Q: What surface does this nanobody cover on its target, the sulfur carrier subunit of molybdopterin synthase from Bacteroidota?

Target: MQIVTVNILFFGITKDLAGKQRMQMQLPAKSTVADFKKALYHAHPALISMNSMAVAVNSEYAFDDQLIEENDEIALIPPVSGG

Starting nanobody: QVQLVESGGGSVQAGGSLRLSCAASGNISYVVLMGWFRQAPGKEREGVAALIVSSGKTYYADSVKGRFTVSLDNAKNTVYLQMNSLKPEDTALYYCAALTLVDGDIPDPGQPPSYWGQGTQVTVSA

Modelled complex:
């Protein structure tokens, strides 16, 4: 069982809520985006606001069941208002 | 800082069982992952079993799946490794580890801070 390290990037309101631009997290290999989000929200409850945020992995929108990999860059994408 | 205190190692015959314990203390709020790693003589350290603290979701090396169980007692901040059906190839120095979320900007992303116990020996004789 291997451990992977991912990079977390915060933009806009997510940077304001997190209080920083970057963090790192280690998770077991074969962890999913869903696992990552739950772990992050546990460590930073302010990010678990009532609206779930989309996640991008290496600049592409990711599904919750997508596996994370070593050195992935994971960005929290703030919601975009219409109009 | 996180401090980890391991116990439960020893010698056992093949087919036997042991239970390892690892009590965590200190500032554990940023701990994301707790788990067990092992290193046999002449081999690289390998991950054996781990759980994500927030969800309780568990992960196992293929070589131990079905035989080992990792669990967490949140009230005691203690992670356990129940090792059943032990084999001689399970002989190793077993380490408890706590891996944390790293706070701040890192220009060259290195490993986040991690905390390790001193290790407890498990010896399985044929």
């Amino acid at each position: 069982m291997q451990i992977v390290t991912v990079n977390i990037l915060f933009f806009g309101i997510t940077k304001d809520l997190a209080g920083k631009q970057r963090m790192q997290m280690q998770l077991p290999a074969k962890s999913t985006v869903a696992d990552f989000k739950k772990a992050l929200y546990h460590a930073h409850p302010a990010l678990i606001s009532m609206n779930s945020m989309a996640v991008a992995v290496n600049s592409e929108y990711a599904f919750d069941d997508q596996l994370i990999e070593e050195n992935d860059e994971i960005a929290l994408i703030p919601p975009v208002s219409g109009g | 800082q996180v401090q980890l205190v391991e116990s439960g190692g020893g010698s056992v015959q093949a087919g036997g069982s042991l239970r390892l314990s690892c009590a965590a203390s200190g500032n554990i709020s940023y701990v994301v992952l707790m788990g067990w790693f092992r290193q046999a003589p002449g081999k690289e350290r390998e991950g054996v079993a781990a759980l994500i603290v927030s969800s309780g979701k568990t992960y196992y090396a293929d070589s131990v799946k079905g035989r080992f169980t990792v669990s967490l007692d949140n009230a005691k901040n203690t992670v356990y490794l129940q090792m059943n059906s032990l084999k001689p190839e399970d002989t190793a120095l077993y380490y408890c580890a706590a891996l944390t979320l790293v706070d701040g900007d890192i220009p060259d992303p290195g490993q986040p801070p991690s905390y390790w116990g001193q290790g407890t020996q498990v010896t399985v004789s044929a």

A: It covers a strand, the neighbouring helix and the target's N-terminus. CDR3 lies along the target's Gln24 to Gln26, while CDR2 reaches Asp35 and His42 on the helix. Numbering is sequential along each chain, not an antibody scheme. Every structure and outcome here is computed, and nothing is measured.

Q: Does mutating the binder's proline 109 to alanine improve predicted binding?

A: No, it is neither better nor worse. In CDR3, Pro109 has no steady contact and alanine only grazes the target's Gln24, so the starting design remains the running best.

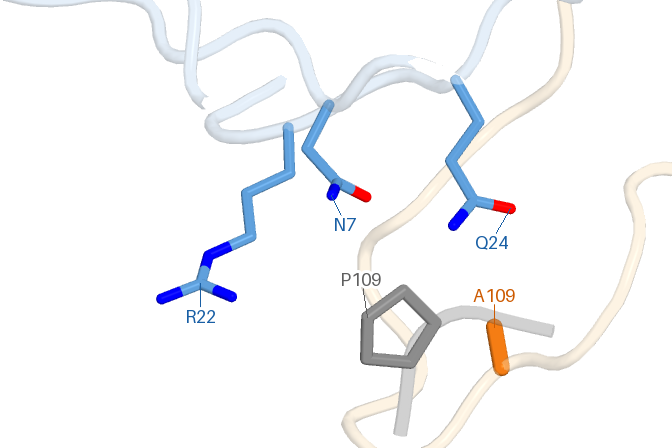
Proline 109 to alanine near the target's Arg22 and Gln24, with the old side chain gray, the new one orange and target residues blue. In every panel, a dashed line is a polar contact in that particular model; only those that persist from model to model count as bonds in the text.

Q: How would you characterise the impact of glycine 104 to leucine on the bound state?

A: The modelled bound state is greatly stabilised. This CDR3 glycine only brushes the target's Lys20, Arg22 and Met23. Leucine packs against Arg22, Met23 and Gln24 and forms a backbone-to-backbone hydrogen bond with Arg22. The binder's Asp105 and Pro113 also gain hydrogen bonds, to the target's Gln21 and Gln26. Replacing flexible glycine may help the loop settle along the strand. This variant becomes the running best.

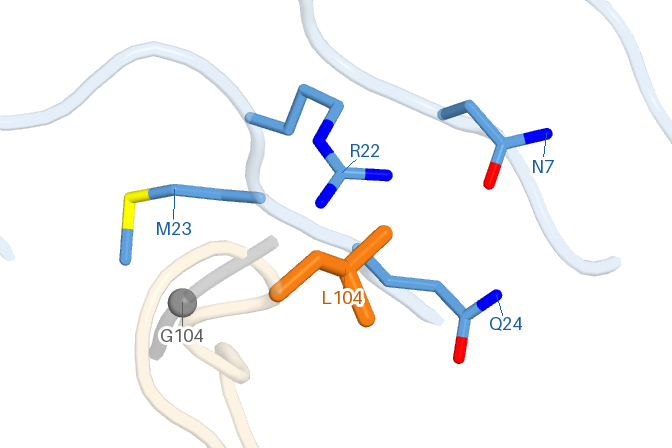
Glycine 104 to leucine, with the target's Arg22, Met23 and Gln24.

Q: Is the leucine 33 to asparagine variant worth pursuing for binding?

A: No, it is predicted to bind worse. Both residues at this CDR1 position rest on the target's Pro28, but the binder's Tyr59 loses contact with the target's Met1. A polar amide probably suits the nonpolar proline ring poorly.

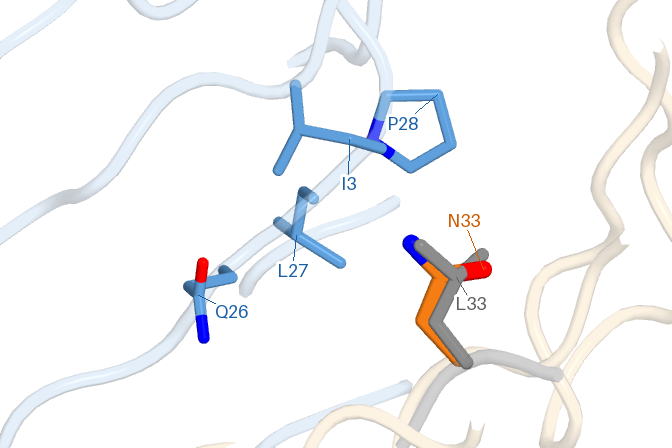
Leucine 33 to asparagine, with the target's Gln26, Leu27 and Pro28.

Q: Is leucine 33 to alanine a neutral change for binding?

A: No, it is predicted to be beneficial, and it joins Leu104 in the running best. Alanine still touches the target's Pro28. The binder's Thr100 gains a backbone hydrogen bond with Gln26, Val32 reaches Ala39, and Leu99 reaches Leu27, although the Tyr59 contact with Met1 and the Pro113 hydrogen bond disappear. A small nonpolar side chain plausibly lets the surfaces sit closer.

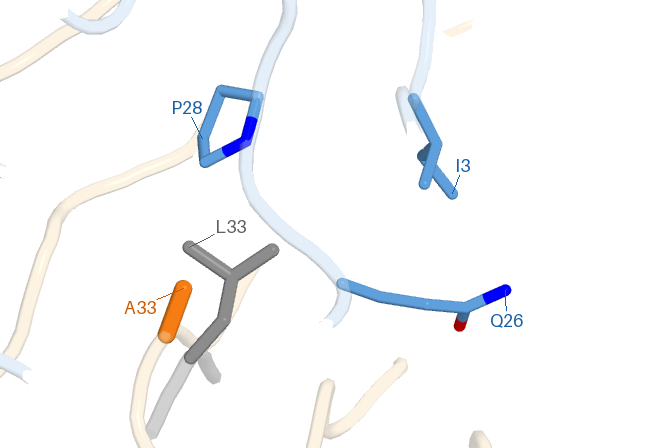
Leucine 33 to alanine, with the target's Ile3, Gln26 and Pro28.

Q: Would swapping the running best for the leucine 99 to tyrosine variant improve our hit?

A: No, the prediction is a large setback. Leu99 in CDR3 nestles against the target's Ile3, Gln26 and Leu27. Tyrosine loses Leu27, and with it go the binder's Ala33 contact with Pro28 and Thr100 hydrogen bond with Gln26. The bulky ring may wedge the surfaces apart.

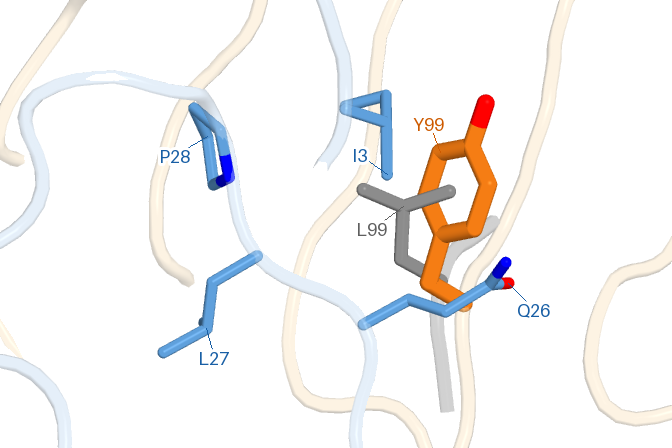
Leucine 99 to tyrosine, with the target's Ile3, Gln26 and Leu27.

Q: Does valine 102 to alanine represent an improvement in binding?

A: No, it is a severe predicted regression. Val102 in CDR3 packs against the target's Gln24 and pairs with its backbone. With alanine, the complex cannot be placed reliably, so its contacts are unknown. Branched valine favors an extended backbone, which may support the pairing.

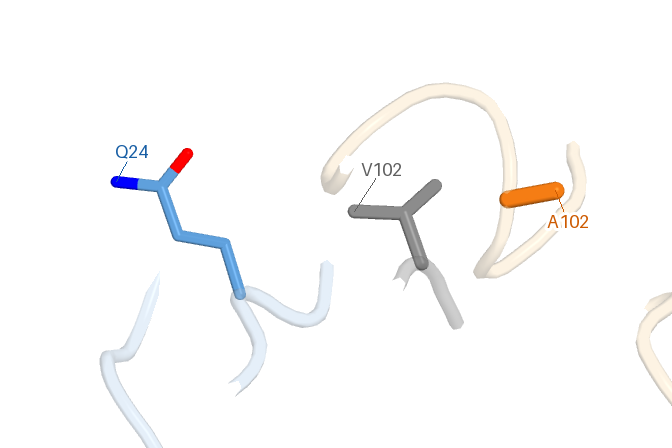
Valine 102 to alanine, with the target's Gln24.

Q: What does threonine 100 to serine do to the bound state?

A: The computed bound state is essentially unaltered, so threonine stays. Either residue in CDR3 makes the backbone hydrogen bond with the target's Gln26, suggesting that threonine's methyl group adds little.

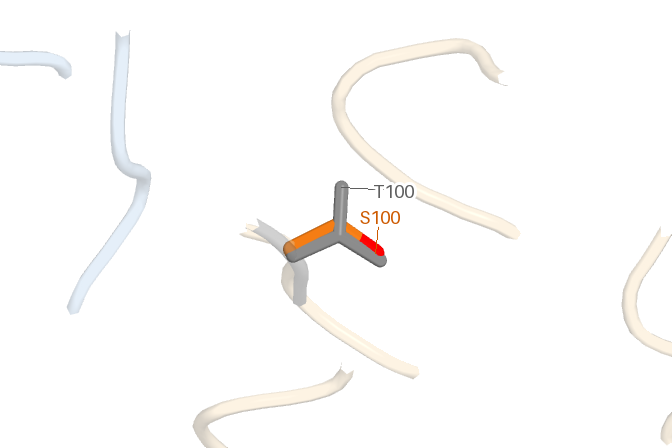
Threonine 100 to serine, with no target residue close enough to be drawn.

Q: Is leucine 104 to alanine worth pursuing?

A: Not for predicted binding, which is about the same, so leucine stays. Alanine loses the target's Gln24 and some hydrogen bonding to Arg22, but keeps the backbone pairing with Arg22 and the packing on Arg22 and Met23. The earlier gain therefore seems to come more from replacing glycine than from leucine's bulk.

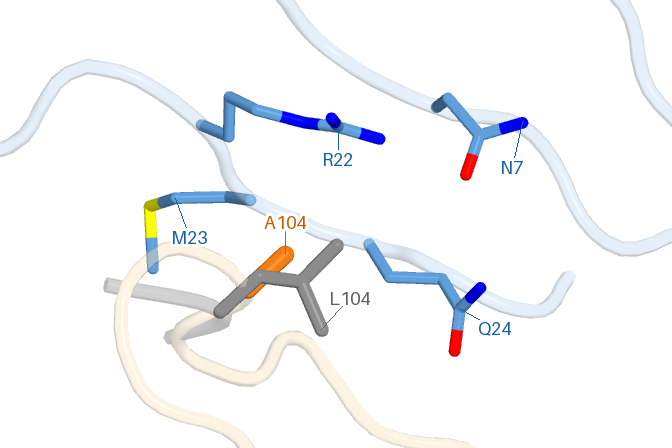
Leucine 104 to alanine, with the target's Arg22, Met23 and Gln24.

Q: Is leucine 99 to asparagine neutral as far as binding goes?

A: No, it is predicted to be strongly detrimental. Asparagine keeps the target's Gln26 but loses Ile3 and Leu27. The binder's Ala33 leaves Pro28, Lys57 stops packing on Asp35, and Thr100 loses its hydrogen bond. Together with tyrosine, this suggests the site needs both leucine's size and its nonpolar character.

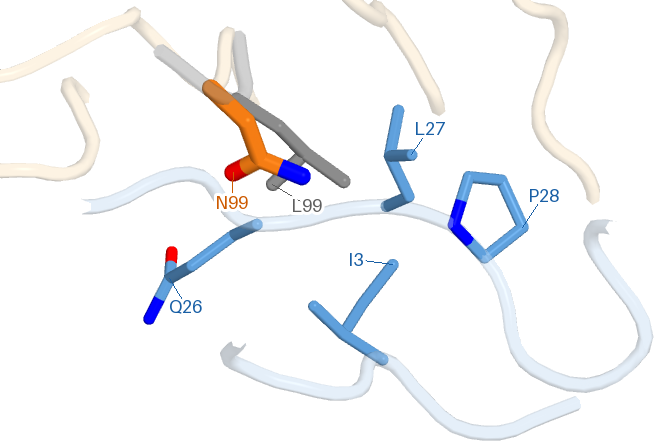
Leucine 99 to asparagine, with the target's Ile3, Gln26 and Leu27.

Q: Would moving to the serine 114 to methionine variant improve our hit?

A: No, it is a lateral change in the prediction, and serine stays. Ser114 in CDR3 skims the target's Gln26, whereas methionine packs against it. An added contact need not bring a gain.

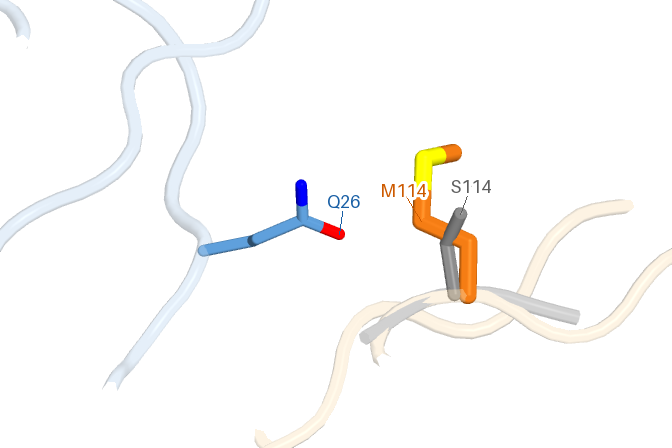
Serine 114 to methionine, with the target's Gln26.

Q: Does the aspartate 105 to tyrosine mutation improve binding?

A: No, the model shows a large regression. Asp105 in CDR3 rests on the target's Gln21, hydrogen bonds to the backbone of Gln21 and Arg22, and forms a salt bridge with Arg22. Tyrosine yields no trustworthy placement of the complex. Lost charge, added bulk or both could be responsible.

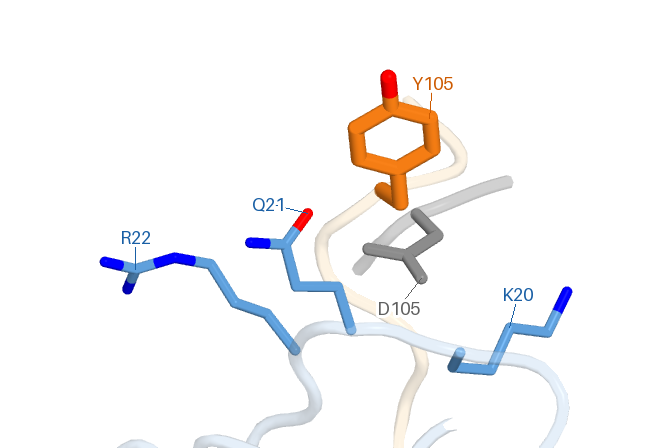
Aspartate 105 to tyrosine, with the target's Lys20, Gln21 and Arg22.

Q: How does valine 53 to arginine affect the bound state?

A: The predicted bound state is much as before, and valine stays. Both residues at this CDR2 position make only glancing contact with the target's His42, so the new charge appears to find no partner.

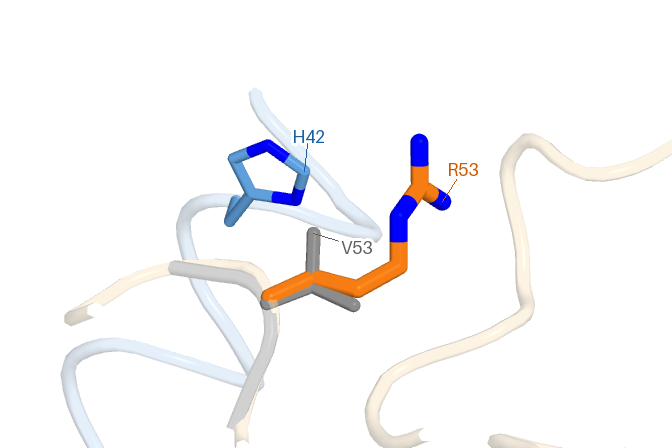
Valine 53 to arginine, with the target's His42.

Q: Is the tyrosine 30 to arginine variant worth pursuing?

A: Not for binding, which is expected to be unchanged. Tyr30 in CDR1 hardly reaches the target's Ala43. Arginine brings its positive charge near the target's Lys20 without an evident penalty, perhaps because both flexible side chains can stay in water.

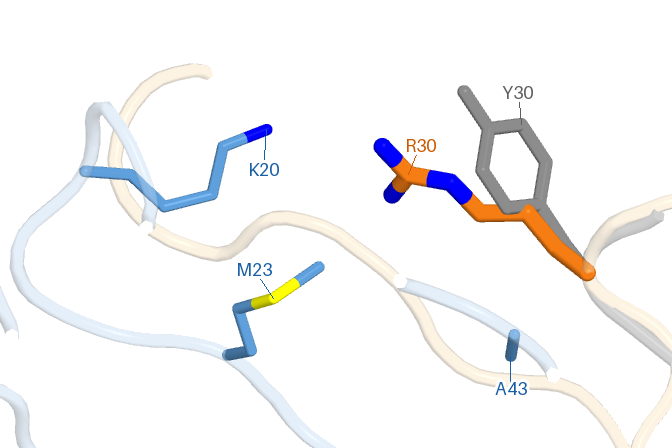
Tyrosine 30 to arginine, with the target's Lys20, Met23 and Ala43.

Q: Is tyrosine 30 to phenylalanine a neutral change?

A: Yes, it is predicted to be neutral, and tyrosine stays. Phenylalanine grazes the target's Ala43 just as tyrosine does, so the hydroxyl seems dispensable.

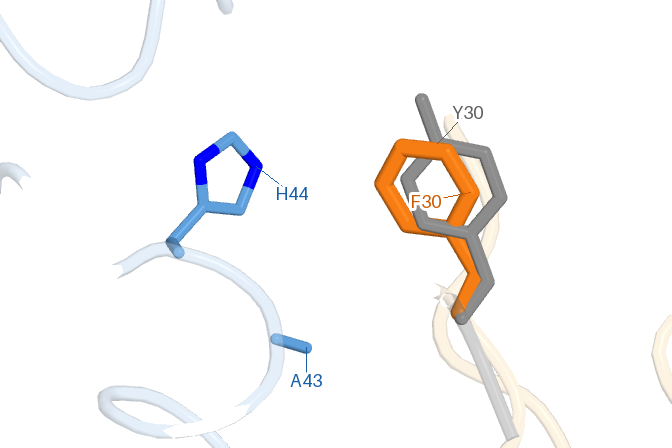
Tyrosine 30 to phenylalanine, with the target's Ala43 and His44.

Q: Would swapping in aspartate 105 to asparagine improve our hit?

A: No, it is a predicted setback, though milder than with tyrosine. Asparagine holds none of aspartate's contacts with the target's Gln21 and Arg22, and the binder's Leu104 loses its backbone pairing and packing with Arg22. Since the two side chains are similar in size, the negative charge probably anchors this stretch.

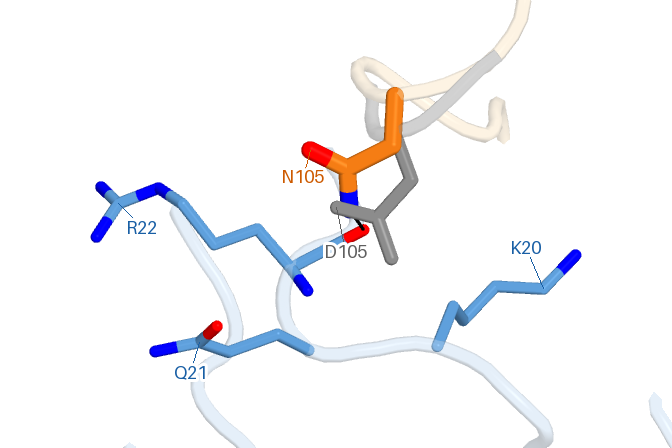
Aspartate 105 to asparagine, with the target's Lys20, Gln21 and Arg22.

Q: Does isoleucine 52 to methionine represent an improvement?

A: No, predicted binding is neither better nor worse, so isoleucine stays. In CDR2, methionine keeps isoleucine's packing on the target's Leu27 and Pro28 but loses Asp35. Either nonpolar side chain seems to cover the patch adequately.

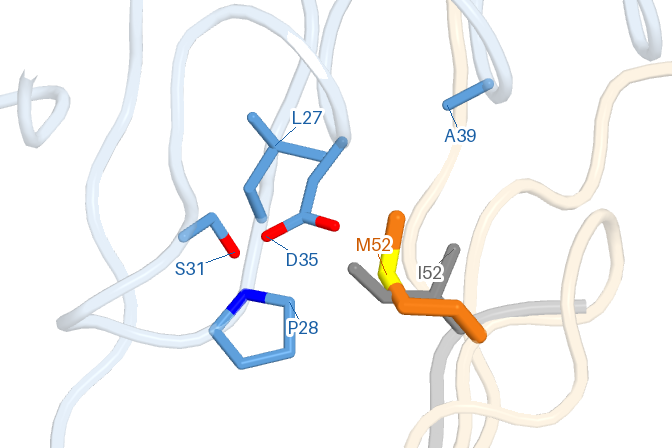
Isoleucine 52 to methionine, with the target's Leu27, Pro28 and Asp35.

Q: Which design is best overall?

A: The one carrying glycine 104 to leucine and leucine 33 to alanine. It is predicted to bind far better than the start, with a confidently modelled interface.

Final nanobody: QVQLVESGGGSVQAGGSLRLSCAASGNISYVVAMGWFRQAPGKEREGVAALIVSSGKTYYADSVKGRFTVSLDNAKNTVYLQMNSLKPEDTALYYCAALTLVDLDIPDPGQPPSYWGQGTQVTVSA

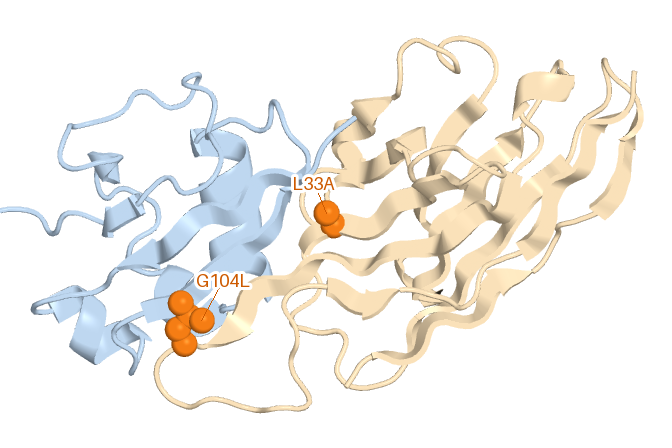
The whole final complex, with the target pale blue, the binder pale orange and the side chains that differ from the start as orange spheres.

Q: What does this target want from a binder?

A: The predictions favor a CDR3 whose backbone pairs with the target's Arg22, Gln24 and Gln26, through binder positions 104, 102 and 100. They favor leucine or alanine at 104, valine at 102, a negative aspartate at 105 facing Arg22, leucine at 99 against Ile3 and Leu27, and a small nonpolar residue at 33 over Pro28.

The modelled interface also uses the binder's Leu101 against Met23, Met25 and Leu40, and salt bridges from its Asp103 to Lys20 and Lys57 to Asp35, though no variant tests those positions. Binder positions 30, 52, 53, 100, 109 and 114 tolerate the mutations tried, without gain. The predictions argue against glycine at 104, shrinking Val102, removing the charge at 105, a polar residue at 33, and a bulky or polar one at 99.